# Shaping a nanobody for a Moraxella cytoplasmic protein

The target is a cytoplasmic protein from Moraxella: MKSYPIFELKALHGLCTNHRNLLKKYQQCACFHCLTYFDYSDIQKEDWIDNNDTALCPYCGIDAVLPNDFNNLIEENLLKTMQKYFFS

The starting nanobody, numbered sequentially along its chain: QVQLVESGGGLVQAGDSLRLSCAASGRTDSINAMAWFRQAPGKEREFVAAIIWKYGVTYYADSVRGRFTISKDNAKNTVNLRMNSLKSEDTAIYYCAATVSDYRREGNPGTKEVYWGQGTQVTVSS

The two are predicted to dock like this:
């Protein structure tokens, strides 16, 4: 199993805020805090922050939601690597 | 396989600006991210800035945030680093790096390979 470069993880972290348009575009979401995959429609009205532009995970409440169509997000190892790096 | 060639380095004075470029060739259709690193004499190579190719999101080291800008140009195979308000501590060899998906497909775990350029010298005199 190969590691991911830290600079890539840090840049990808920028996709977990102000991302409502991306989440709506791809419809599929993943949380790198609780490792849950879910649909855009699972995100309730009260789960939006930052002027309704940033999603909180509807399952764990953390602002760690990524759109499920950026580079290797479907790959479970990336999601777990981000969990480990950011939430130890 | 990806090859990276940096250009734009040189000798400048403190307060000056400089623009580095990194041209990628080879299997560039699988580039995920590009980044700049630097190494000063006697120090470890350190991260400077990165950009995610598909989305354009960027990340900067604290020491350069607000002074340096990473961007990609219209060719999409070139990344630039615009360096403003240069300081003597910015003196270093600057390296371009790229990550590529080794295989992008459904069901195969992605493996990232990192490719490096040969570096370009930036020297900032007082």
């Amino acid at each position: 199993m190969k590691s991911y470069p830290i600079f890539e993880l840090k840049a990808l972290h920028g996709l977990c805020t102000n991302h409502r348009n991306l989440l709506k575009k791809y419809q599929q979401c993943a949380c790198f805090h609780c490792l849950t995959y879910f649909d855009y429609s699972d995100i309730q009205k009260e789960d939006w922050i930052d002027n309704n532009d940033t999603a909180l995970c509807p399952y764990c409440g953390i602002d760690a939601v990524l759109p499920n169509d950026f580079n290797n997000l479907i790959e479970e190892n990336l999601l777990k690597t981000m969990q480990k790096y950011f939430f130890s | 396989q990806v090859q990276l060639v940096e250009s734009g380095g040189g000798l400048v004075q403190a307060g000056d600006s400089l623009r580095l470029s990194c041209a990628a060739s080879g299997r560039t259709d699988s580039i995920n991210a590009m980044a700049w690193f630097r190494q000063a004499p006697g120090k470890e190579r350190e991260f400077v800035a990165a950009i995610i190719w598909k989305y354009g999101v960027t990340y900067y080291a604290d020491s350069v945030r607000g002074r340096f800008t990473i961007s990609k140009d219209n060719a999409k195979n070139t990344v630039n680093l615009r360096m403003n308000s240069l300081k003597s501590e910015d003196t270093a060899i600057y390296y371009c790096a790229a990550t590529v998906s080794d295989y992008r497909r459904e069901g195969n775990p992605g493996t990232k390979e990192v490719y490096w350029g040969q570096g370009t010298q930036v020297t900032v005199s007082s």

All structures here are computed, and each mutation's effect is judged from a modelled interface rather than measured.

## The CDR1 and CDR2 surface

What happens if the first round makes A35I, in the binder's CDR1? The result is a large predicted loss. A35 touches F7, on a target helix, and with isoleucine there the complex can no longer be modelled reliably. The binder's F37, F47 and A50 also surround that ring, so a branched side chain may take space F7 needs.

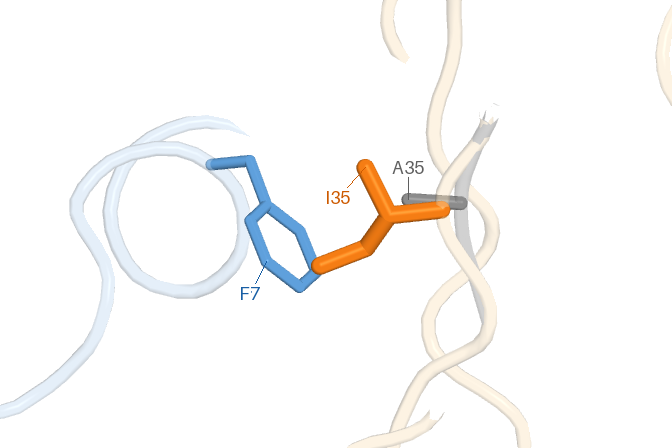
A35I laid onto the earlier pose near target F7, with the old side chain gray, the new one orange and target residues blue. The close-ups each come from a single predicted structure, whose polar contacts are dashed; the text counts only contacts that most of the models share.

How does Y55I, in CDR2, fare? Predicted binding is much weaker. The tyrosine lies against the target's L15 and Y26, whereas the isoleucine variant has no dependable pose. Isoleucine is hydrophobic too, but probably lacks the reach and flat face that this patch favors.

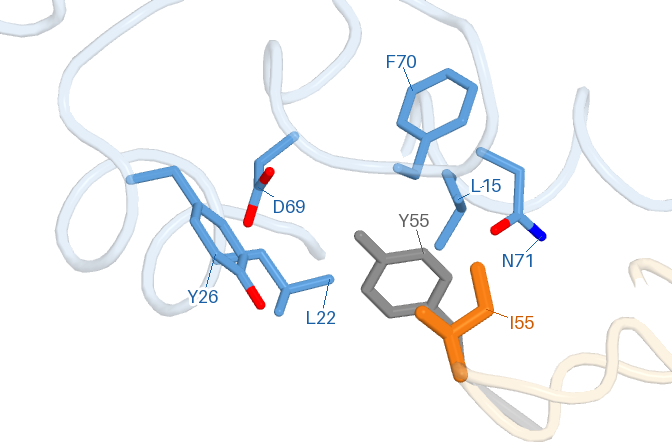
Y55I laid onto the earlier pose, near target L15, Y26 and D69.

And a larger ring there, with a CDR3 mutation alongside, in Y55W/E113Y? The modelled interface deteriorates sharply. E113 has no steady target contact beforehand, and the variant's placement is too uncertain to assign new ones. Tryptophan may be too bulky beside target L15 and Y26, but the two mutations cannot be separated.

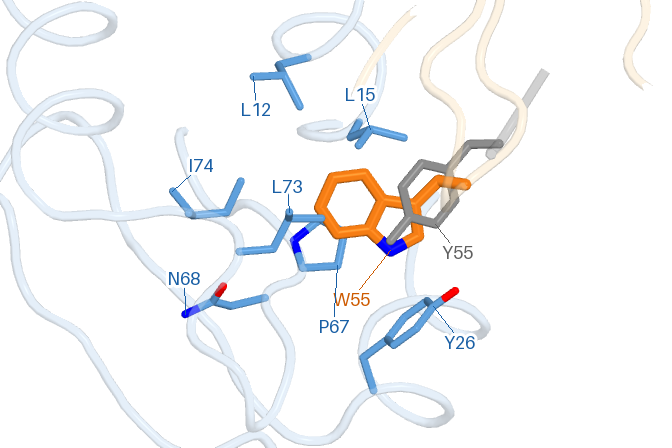
Y55W with target L12, L15, Y26, P67 and L73.

What about A50F, also in CDR2? Predicted affinity is far lower. Like A35, the binder's A50 meets target F7, and enlarging it leaves the binding mode unresolved. Two phenylalanines can stack well, but only given room, and the new ring plausibly competes for the space F7 occupies.

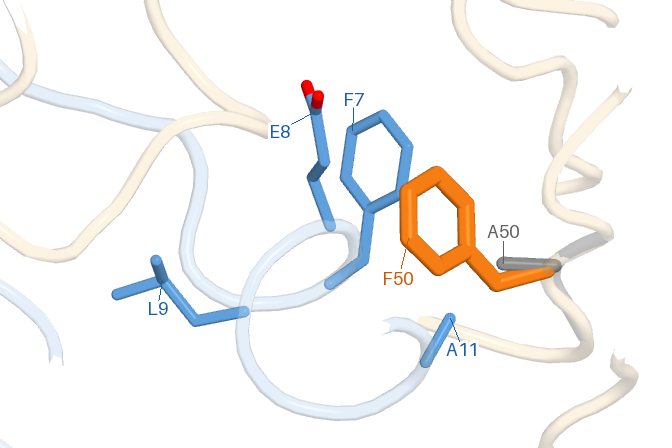
A50F laid onto the earlier pose, near target F7, E8 and A11.

What does V57W do in the same loop? Its predicted effect is strongly negative. The binder's valine rests on target L15, and no trustworthy arrangement emerges with tryptophan. A compact hydrophobic group may fit against this helix where a double ring cannot.

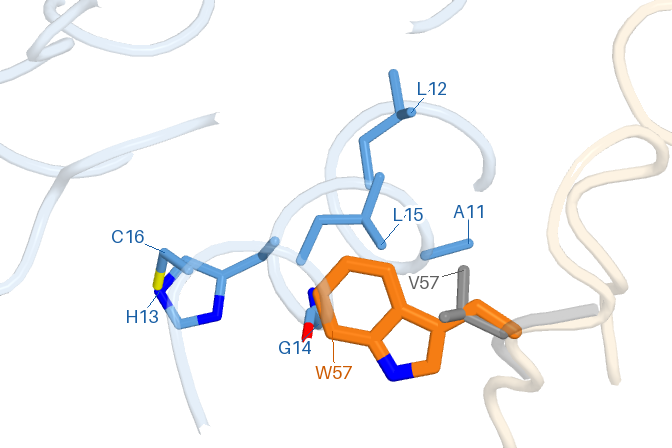
V57W laid onto the earlier pose, near target A11, G14 and L15.

Back at position 55, how does Y55V compare? It brings a large predicted loss, with no settled pose. Valine is even shorter than isoleucine and presumably cannot span target L15 and Y26 as the tyrosine does.

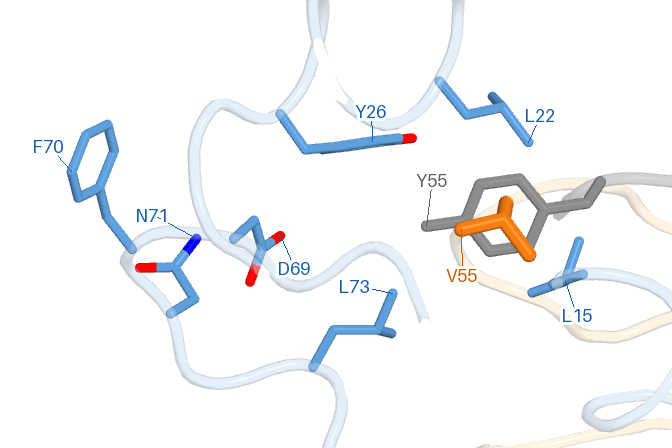
Y55V with target L15, L22, Y26 and L73.

What if that position carries a charge, as in Y55D? Predicted binding is far weaker, and the docking is again uncertain. Aspartate removes the ring from target L15 and Y26 and would put a negative charge near the target's acidic D69. Either could hurt, though the uncharged replacements show that charge is not needed for a loss.

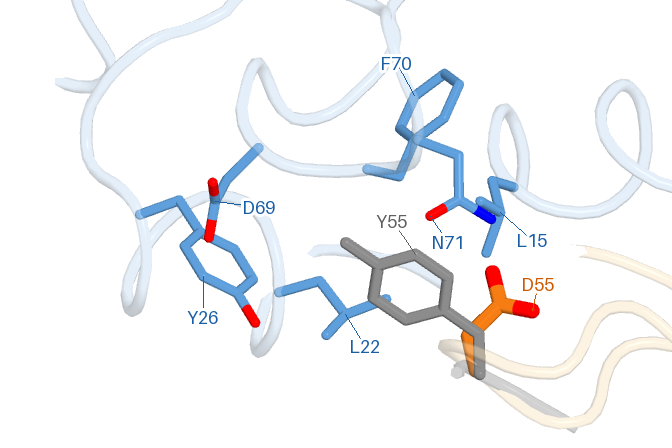
Y55D laid onto the earlier pose, near target L15, Y26 and D69.

Where does K54S/G107I, spanning CDR2 and CDR3, leave us? Predicted affinity is lower, though the drop is smaller than in the preceding rounds. Serine cannot keep K54's salt bridge with D69, in a target loop. G107 has no steady target contact, but isoleucine could restrict its loop's shape. With no reliable pose, neither mutation can be singled out.

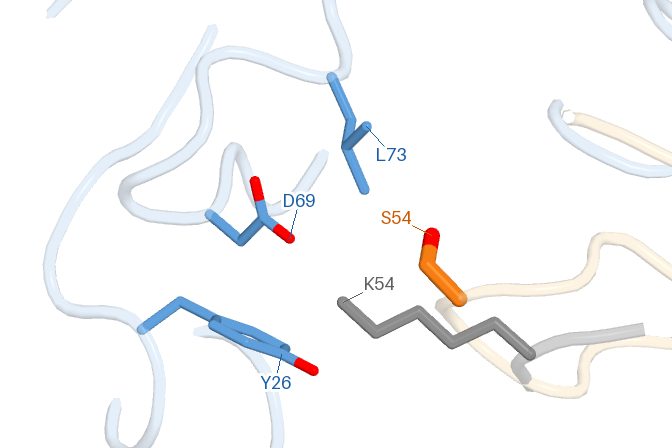
K54S with target Y26, D69 and L73.

How does the complex respond to A33R, in CDR1? The modelled interface deteriorates badly. A33 sits against target E8, so arginine might seem a natural salt-bridge partner, yet no convincing pose forms. There may be too little room for a long side chain. The starting sequence remains the working design.

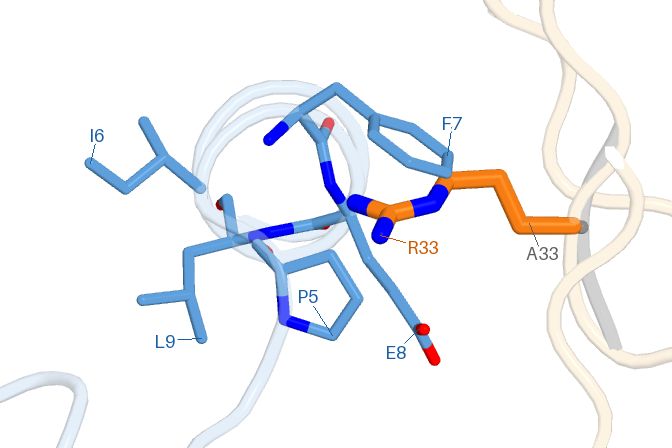
A33R laid onto the earlier pose, near target P5, F7 and E8.

## CDR3 and the tip of CDR2

What comes of removing a methyl group with T99S, in CDR3? Predicted binding is stronger, and this becomes the working design. Threonine touches target P5 and F7 and hydrogen-bonds to E8. Serine keeps the F7 contact and the hydrogen bond, while P5 drops out of its steady contacts. The contacts alone do not explain the gain, though a slimmer residue may sit more easily beside F7.

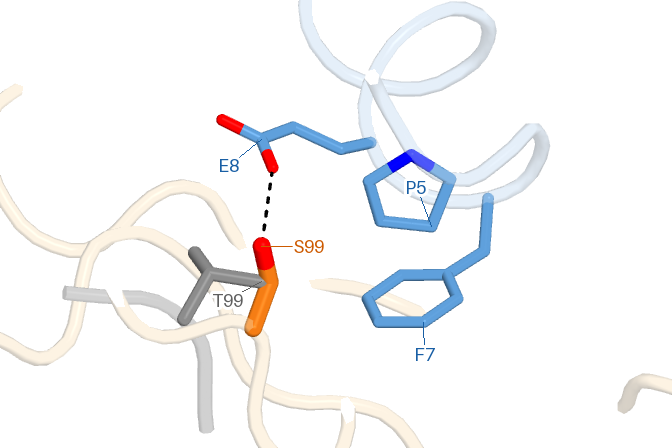
T99S with target P5, F7 and E8.

On that background, what does K54S/Y55F do? It gives a predicted gain and is carried forward. At binder position 54, the salt bridge to target D69 becomes a hydrogen bond with close packing. Y55, which in the working design touches target L15, D69 and L73, also hydrogen-bonds to D69. F55 gives up that bond but keeps those neighbors and adds Y26, P67 and N68, while the binder's N32 reaches target L73.

Serine may be taking over the polar role and freeing the ring to nestle more widely, but this round cannot divide the credit. It does show that K54S, earlier part of a losing pair, can belong to a winning one.

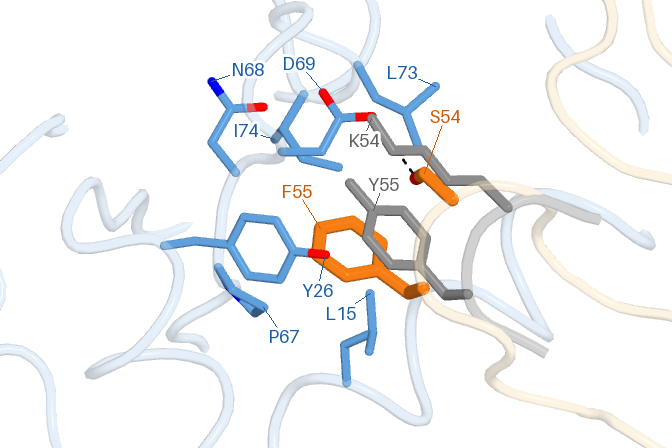
K54S/Y55F with target L15, Y26, P67, N68, D69 and L73.

What if CDR3 loses a side chain altogether, through K112G? The modelled interface improves, and the mutation joins the working design. K112 formed a salt bridge with target E8 at the start, but by now touches only P5. Glycine instead makes a backbone-to-backbone hydrogen bond with target S3. The binder's S101 also gains a hydrogen bond to Y4, and its N32 now touches and hydrogen-bonds to E8. Glycine's flexibility may let the loop lie closer to the target's N-terminal segment.

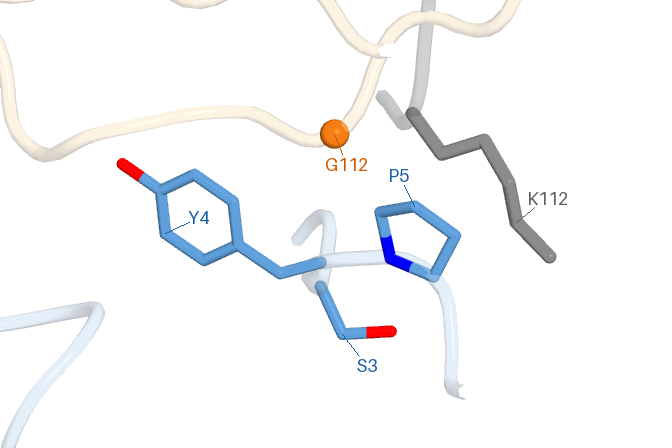
K112G with target S3, Y4 and P5.

Does the hydroxyl matter when F55Y puts it back? The predicted effect is strongly negative, so F55 stays. Tyrosine still meets target L15, Y26, P67 and L73, adds L12 and I74, and hydrogen-bonds to P67's backbone, while the binder's S54 gains L73. But the ring leaves N68 and D69, and the binder's N32 loses both E8 and L73. Accommodating the hydroxyl seems to disturb neighboring contacts. This single mutation isolates a preference for phenylalanine in this background.

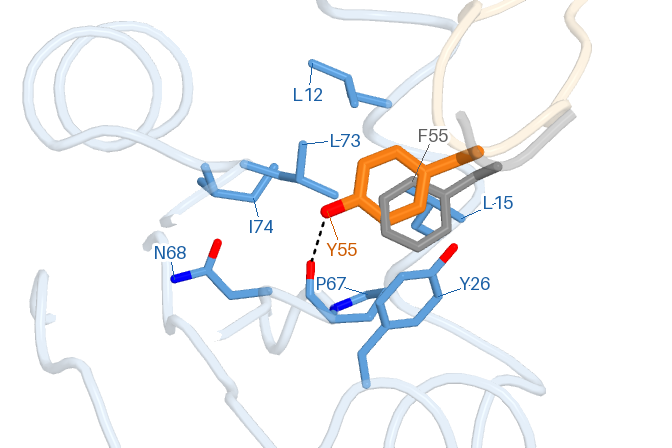
F55Y with target L12, L15, Y26, P67 and L73.

## Around the target's F7 and E8

What should we expect from A50P, in CDR2? Predicted affinity is much lower. Proline keeps alanine's contact with target F7 and adds A11, so the contacts do not account for the loss. Proline restricts the backbone and lacks an amide hydrogen, which may strain this part of the nanobody.

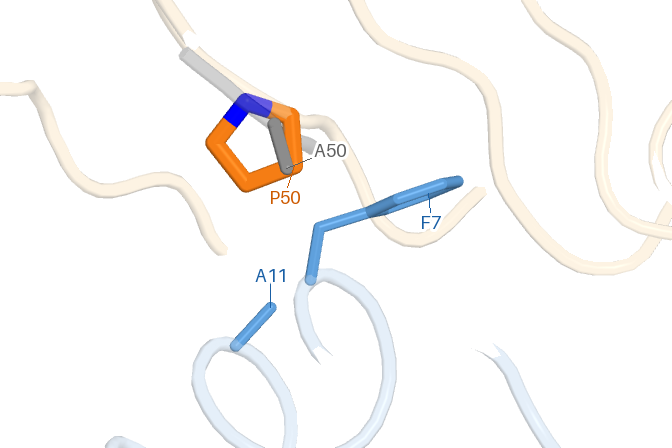
A50P with target F7 and A11.

How does a positive charge in CDR3 fare with G112R? Predicted binding is essentially unchanged, and the working design keeps glycine. Arginine lies along target Y4 and P5 and forms a salt bridge with E8. In exchange, the backbone bond to S3 disappears, as do the binder's links from N32 to E8 and from S101 to Y4. The two sets of interactions appear to be worth about the same.

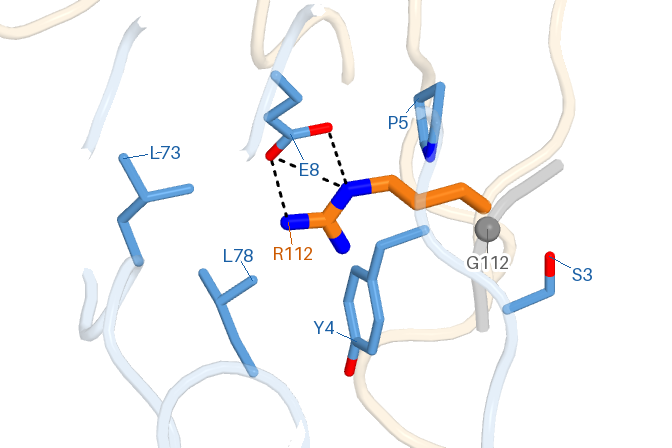
G112R with target S3, Y4, P5 and E8.

What follows from A33K/A35V, both in CDR1? There is a large predicted loss, and the pair is not kept. K33 forms a salt bridge with target E8, but the pose shifts. V35 lacks alanine's steady contact with target F7, the binder's F37 loses F7 too, and its N32 loses E8. New contacts from binder I52, S54 and V57 to target L73, Y26 and A11, respectively, do not compensate. Neither mutation is isolated, but the result agrees with the earlier losses from enlarging either alanine.

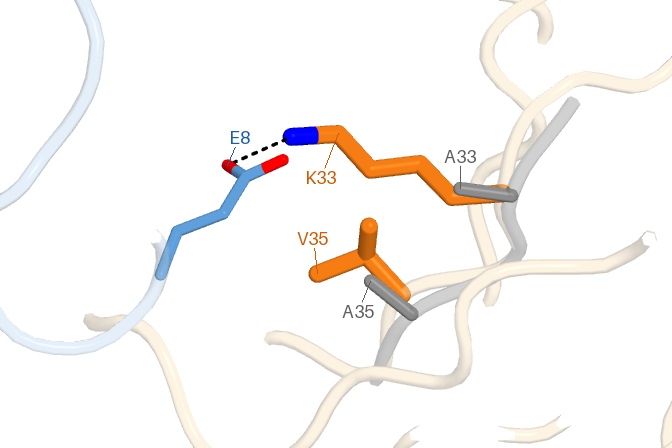
A33K/A35V near target E8, with the old binder laid onto the new pose.

## What the target asks of a binder

The best design carries K54S/Y55F/T99S/K112G, with a confidently modelled interface and predicted binding far stronger than at the start: QVQLVESGGGLVQAGDSLRLSCAASGRTDSINAMAWFRQAPGKEREFVAAIIWSFGVTYYADSVRGRFTISKDNAKNTVNLRMNSLKSEDTAIYYCAASVSDYRREGNPGTGEVYWGQGTQVTVSS

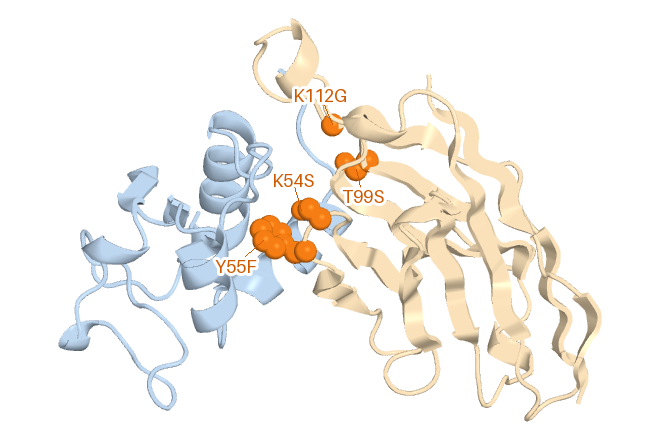
The final complex, with the target pale blue, the binder pale orange and side chains that differ from the start as orange spheres.

The predictions favor leaving room for the target's F7 and E8. The binder's A35 and A50, with framework residues F37 and F47, cradle F7, while A33 lies against E8. Small polar residues, N32 and S99, supply the hydrogen bonds to E8.

Along the target's helix from K10 to L15, binder I52, V57 and Y59 provide hydrophobic cover, though only position 57 was varied. Position 55 does best with phenylalanine, spread across target L15, Y26 and the loop from P67 to L73. Beside it, S54 hydrogen-bonds to D69, although its separate benefit is unknown. At the target's N-terminal segment, glycine at binder position 112 allows backbone pairing with S3, and arginine does about as well through different contacts.

The predictions argue against enlarging binder positions 33, 35, 50 or 57, including proline at 50, and against aliphatic or acidic residues at 55, or its hydroxyl once the other mutations are in place. An added salt bridge or hydrogen bond is no guarantee of a predicted gain when it displaces the contacts around it.